Mutating a minibinder against NmtR

The target is the HTH-type transcriptional regulator NmtR from Bacteroidetes bacterium ADurb.Bin408, or possibly one domain of it: MNKNFLDVKRLKEASSKLRVIAHPMRIAIIKLLLDNKKMNVTEIYTALGIEQASASHHLNLLKNKSILVSKRDGKNTIYSLKHNALSQIVECLSKCEEQ

The starting binder has 94 residues: SLKELEKEALYYGKEIATTVAIIIANFIPRFAGEIKEKIKKIKKAENFEEIVSTLKEVIELLKKDMAENPEGIKLKEIMLNFAERVAEELNKYA

The site is mostly helical. Binder helix 1 runs along the target from N4 to K31, while helix 4 meets target K31, L34, the stretch from L86 to K95, and D7, L11 and L18. All structures and binding outcomes here are predictions from modeled interfaces, not measurements. Mutated positions always belong to the binder, and each design is made from and compared with the incumbent, the best so far.

1. Q: What follows from A to I at position 9, Y to Q at position 12 and F to Y at position 82? A9 grazes target V8 and L11, Y12 covers V8, L11 and K12, and F82 rests on L18, L86, I89 and V90. A: The design ranks far lower. I9 adds contacts and Q12 hydrogen-bonds to target S15, but Y82 touches only L86 and S87. Its hydroxyl may suit the nonpolar patch poorly, though no mutation is isolated.

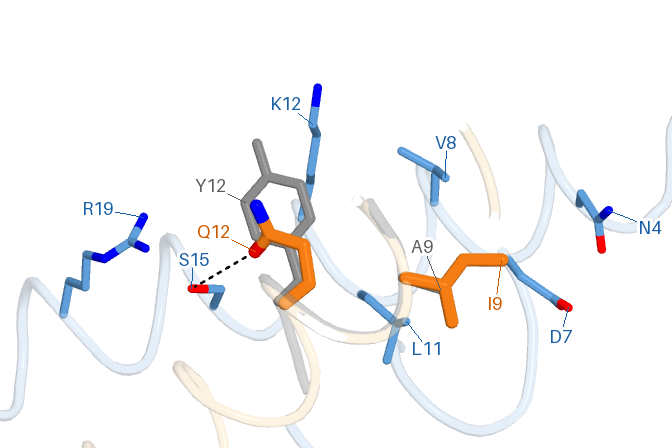
Y to Q at position 12 and A to I at position 9 near target V8, L11 and S15, with old side chains gray, new ones orange and target residues blue. Throughout, dashed lines are the polar contacts of just the one model drawn; the description keeps to bonds found in a majority of the models.

2. Q: How does L to Q at position 75 fare? This helix 4 leucine lies against target K31 and L34. A: It is computed to be favorable, and the design becomes the incumbent. Q75 keeps both contacts and hydrogen-bonds to target D35 and the K31 backbone. The amide probably satisfies polar groups that leucine cannot.

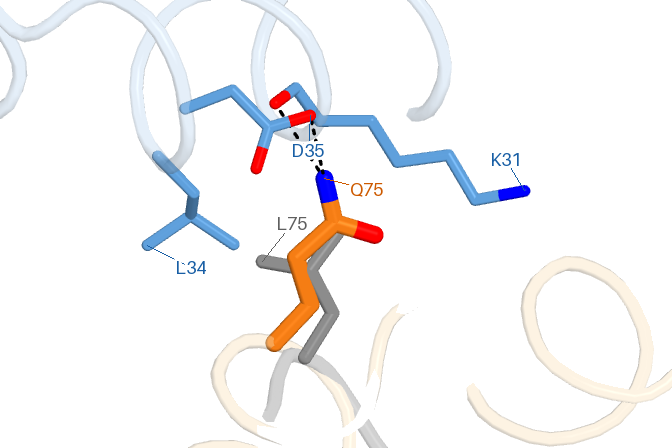
L to Q at position 75, with target K31, L34 and D35.

3. Q: What about E to I at position 8, A to V at position 9 and F to L at position 82? E8 touches target V8, A9 is barely engaged, and F82 covers the patch around L18 and V90. A: The ranking is about level, so the incumbent stays. I8 still meets target V8 and V9 reaches D7 and L11, while L82 only brushes its patch. Gains on helix 1 may offset the looser fit.

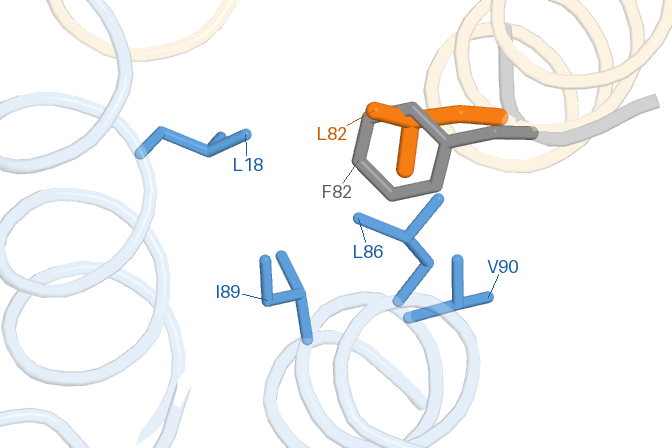
F to L at position 82, with target L18, L86, I89 and V90.

4. Q: What comes of L to F at position 2, F to M at position 27 and V to A at position 86? The old residues contact target N4, K31 and L93, respectively. A: The combination is computed to be strongly unfavorable. The pose shifts, F2 moves to target M1 and L6, and M27 and A86 barely reach their partners. Thinner packing at those two positions is a plausible cause.

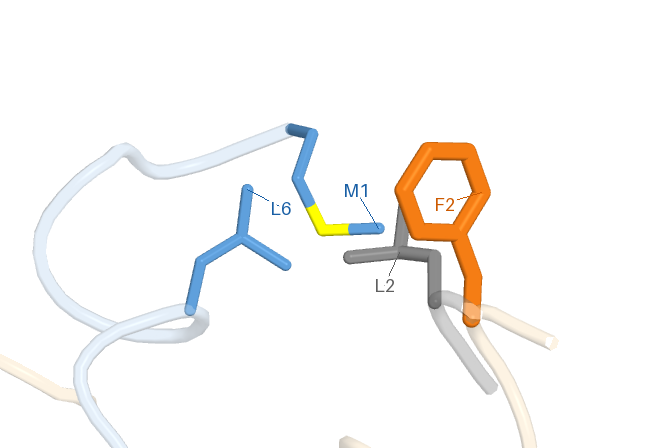
L to F at position 2 near target M1 and L6, with the old binder laid onto the new pose.

5. Q: What does A to K at position 9 do alone? The helix 1 alanine only skims target V8 and L11. A: The rank hardly moves, and the mutation is not kept. K9 packs along the target helix, hydrogen-bonds to N4 and forms a salt bridge with D7. However, binder L5 loses target V8 and binder I16 loses L93, which may cancel the gain.

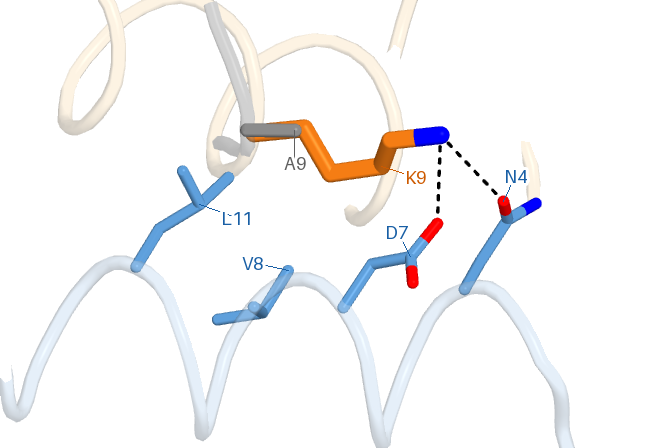
A to K at position 9, with target N4, D7, V8 and L11.

6. Q: How does helix 4 take F to L at position 82, R to K at position 85 and Y to W at position 93? F82 sits on its nonpolar patch, R85 on target V90, and Y93 on D7, L11 and K95. A: This design ranks much lower. L82 is loose, K85 keeps target V90, and W93 trades K95 for K3. Design 3 tolerates L82, so suspicion falls on the other mutations or the combination.

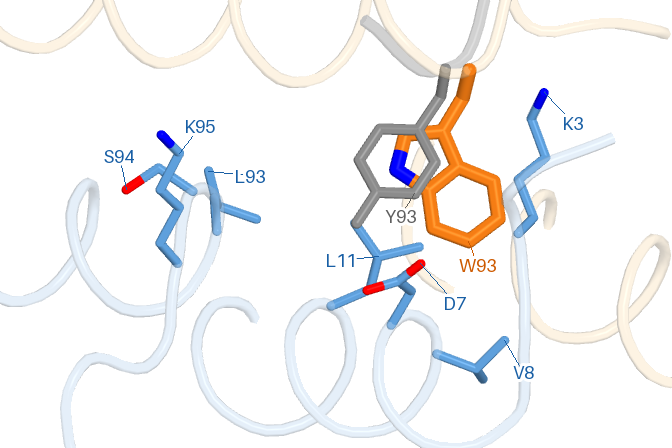
Y to W at position 93, with target K3, D7, L11 and K95.

7. Q: What is the effect of F to E at position 27? The ring lies against target K31. A: The mutation is computed to be highly unfavorable. No reliable pose emerges, so its contacts are unknown. Glutamate might seem a natural partner for lysine, but the ring probably supplies nonpolar packing that a carboxylate cannot replace.

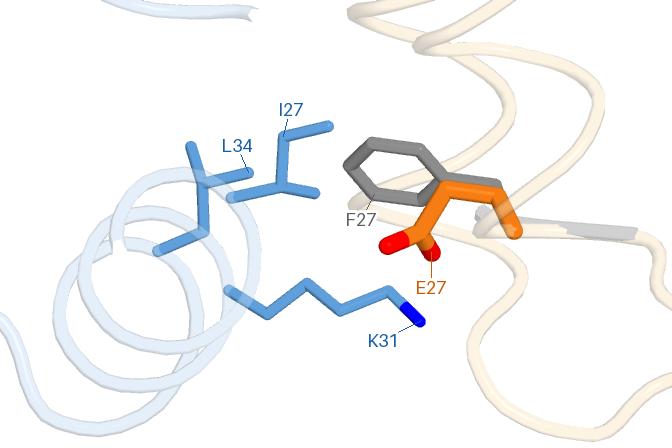
F to E at position 27 near target I27, K31 and L34, with the variant laid onto the earlier design's pose.

8. Q: Where do L to Y at position 2, F to Y at position 82 and L to A at position 90 lead? L2 touches target N4, F82 spans L18, L86, I89 and V90, and L90 grazes L11 and L93. A: They rank far below the incumbent. Neither Y2 nor A90 holds a steady contact, and Y82 again leaves target L18, I89 and V90. The repeat suggests a poor fit for tyrosine, without proving it responsible.

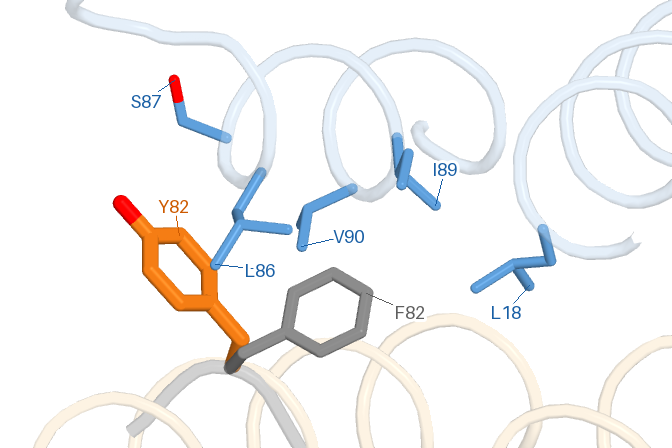
F to Y at position 82, with target L18, L86, S87, I89 and V90.

9. Q: What happens with Y to K at position 12? The tyrosine covers target V8, L11 and K12. A: The predicted result is essentially unchanged, and Y12 stays. The lysine keeps target L11 and K12 but sits near the like charge of R19. Binder E8 gains a salt bridge to target K12, perhaps compensating. A ring appears optional here.

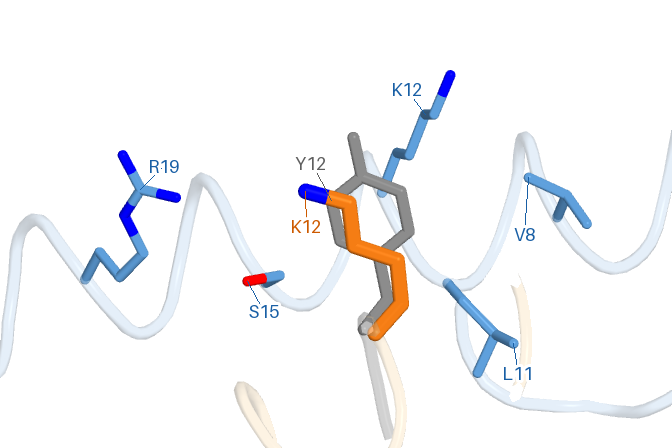
Y to K at position 12, with target V8, L11, K12, S15 and R19.

10. Q: What of Y to N at position 12, E to W at position 15 and N to M at position 26? Y12 lies on target V8, L11 and K12, E15 brushes S15, and N26 touches I27 and makes a backbone hydrogen bond with K31. A: The set is computed to be very unfavorable. N12 hydrogen-bonds to target S15, W15 meets R19, and M26 lies on I27 and A28 without the K31 bond. Binder I16, V20 and I23 each lose nonpolar contact, which may outweigh the additions.

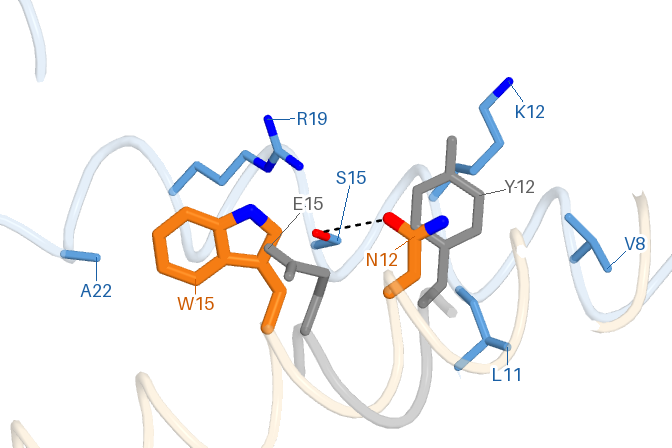
Y to N at position 12 and E to W at position 15, with target L11, K12, S15 and R19.

11. Q: How do T to S at position 19, I to M at position 22 and Q to H at position 75 compare? T19 contacts target L18 and A22, I22 grazes A22 and I27, and Q75 packs by L34 while hydrogen-bonding to K31 and D35. A: The design ranks higher, and all three mutations carry forward. S19 keeps target L18, M22 barely meets A22, and H75 retains K31, L34 and the D35 hydrogen bond. Binder I16 gains target A14, hinting at a closer fit, but the contacts single out no cause.

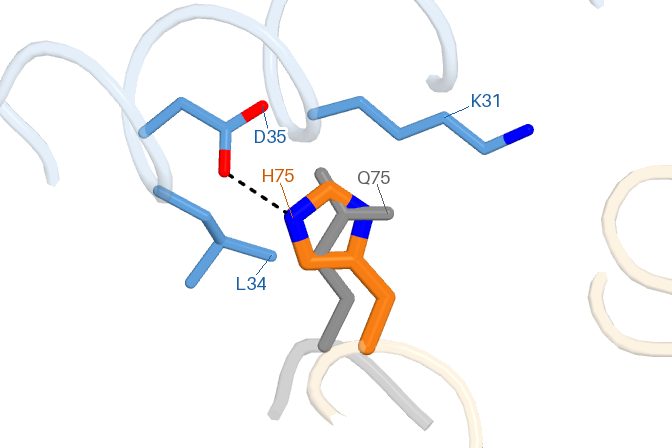
Q to H at position 75, with target K31, L34 and D35.

12. Q: What does A to K at position 9 do in this background? A9 still barely reaches target V8 and L11. A: Again the ranking holds steady, and alanine remains. The bonds to target N4 and D7 return, as do the lost contacts with V8 and L93. An exposed salt bridge may gain little over contact with water.

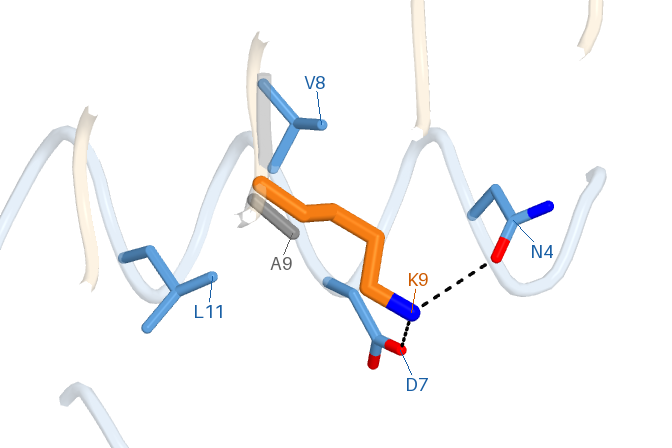
A to K at position 9, beside target N4, D7, V8 and L11.

13. Q: What results from L to V at position 5, H to K at position 75 and Y to L at position 93? L5 contacts target N4, F5 and V8; H75 meets K31, L34 and D35; Y93 spans D7, L11 and K95. A: The design ranks much lower. The pose shifts, V5 barely makes contact, and the new leucine keeps only target L11. K75 forms a salt bridge with D35 but leaves K31 and L34. Lost packing at all three positions likely outweighs the charge pair.

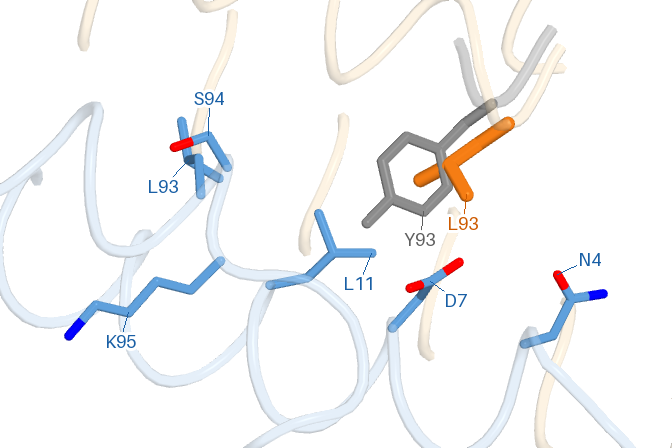
Y to L at position 93, with target D7, L11 and K95.

14. Q: How about E to W at position 8, H to Y at position 75 and E to S at position 89? E8 touches target V8, H75 bonds to D35 beside K31 and L34, and E89 rests on L93. A: The set is computed to be roughly neutral and is not adopted. Each replacement keeps these partners, and S89 hydrogen-bonds to target S94, though binder I16 and V86 lose L93. Tyrosine seems able to fill histidine's role.

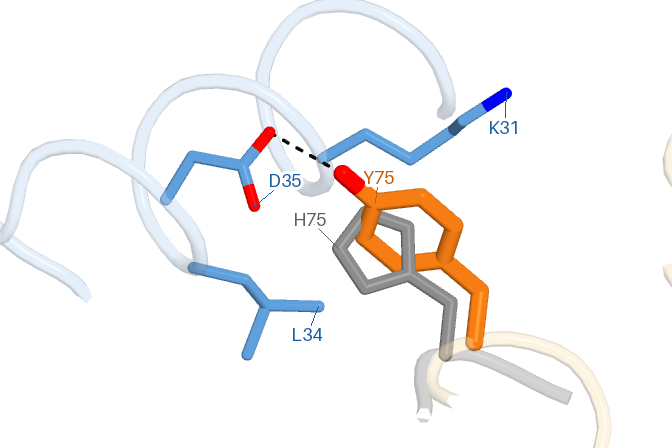
H to Y at position 75, with target K31, L34 and D35.

15. Q: What does E to K at position 15 change? The glutamate lightly touches target S15 and R19. A: The mutation is computed to be strongly unfavorable. K15 only brushes target S15, and binder L2 and L5 lose contacts near the target's N-terminus. Such light contacts explain little, but reversing a charge near target R19 may turn attraction into repulsion.

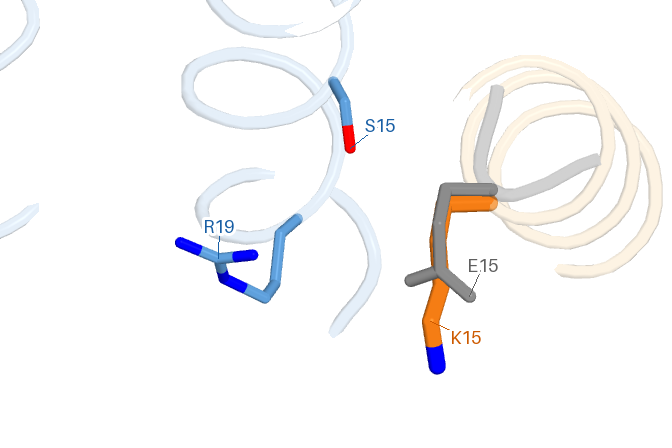
E to K at position 15, with target S15 and R19.

16. Q: What follows L to Q at position 2, S to V at position 19 and E to N at position 89? The old residues lie on target N4, L18 and L93, respectively. A: The design falls far lower in rank. Q2 hydrogen-bonds to target N4, N89 to S94, and V19 adds A22, while binder I16 loses A14. These contacts do not account for so large a drop.

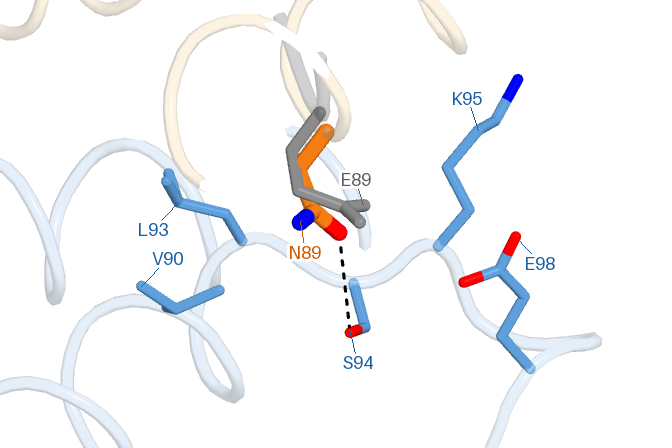
E to N at position 89, with target L93, S94 and K95.

17. Q: What do I to L at position 16, F to K at position 27 and K to R at position 92 bring? I16 contacts target L11, A14, S15, L18 and L93; F27 meets I27 and K31; K92 touches K95. A: The result is computed to be highly unfavorable. In a different pose, L16 keeps only target L93, K27 has no stable partner, and R92 makes a backbone hydrogen bond with R10 but nears positively charged K17. Losing the ring at position 27 may contribute, as in design 7.

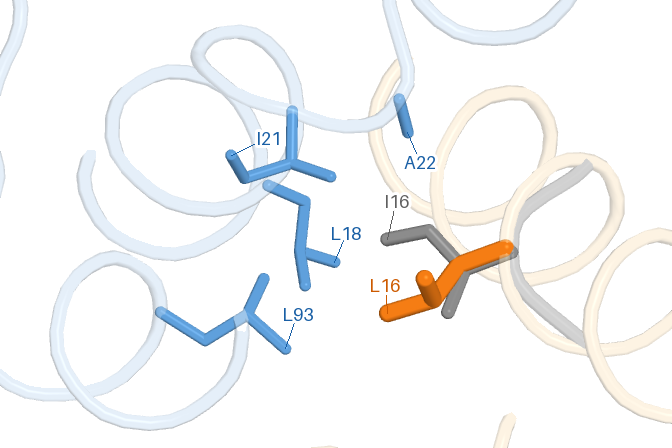
I to L at position 16 near target L18, I21, A22 and L93, with the old binder laid onto the new pose.

The best overall is design 11, which ranks higher than the start and has a confidently predicted interface. It carries S19, M22 and H75: SLKELEKEALYYGKEIATSVAMIIANFIPRFAGEIKEKIKKIKKAENFEEIVSTLKEVIELLKKDMAENPEGIKHKEIMLNFAERVAEELNKYA

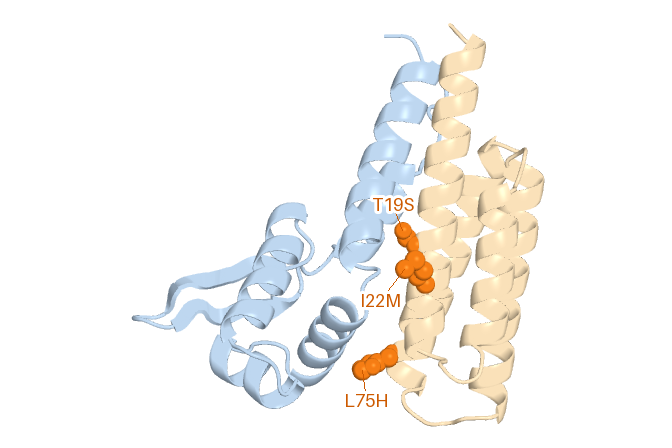
The final complex, with the target pale blue, the binder pale orange and side chains that differ from the start as orange spheres.

The predictions favor a nonpolar core with selected polar partners at its edges. Binder I16, V20, I23, F82 and V86 cover the target surface formed by L11, L18, I21, I89, V90 and L93, while L5 and Y93 hold the N-terminal helix. Most of this rests on contacts and combined mutations. Single mutations give firmer support to phenylalanine over glutamate at position 27 and glutamate over lysine at position 15.

At position 75, the predictions favor a neutral side chain that hydrogen-bonds to target D35 while packing against K31 and L34: glutamine, histidine or tyrosine. Positions 9 and 12 accept lysine without benefit. The predictions argue against charge at position 27, positive charge at position 15 and, less firmly, tyrosine at position 82 or giving up packing for an extra polar bond.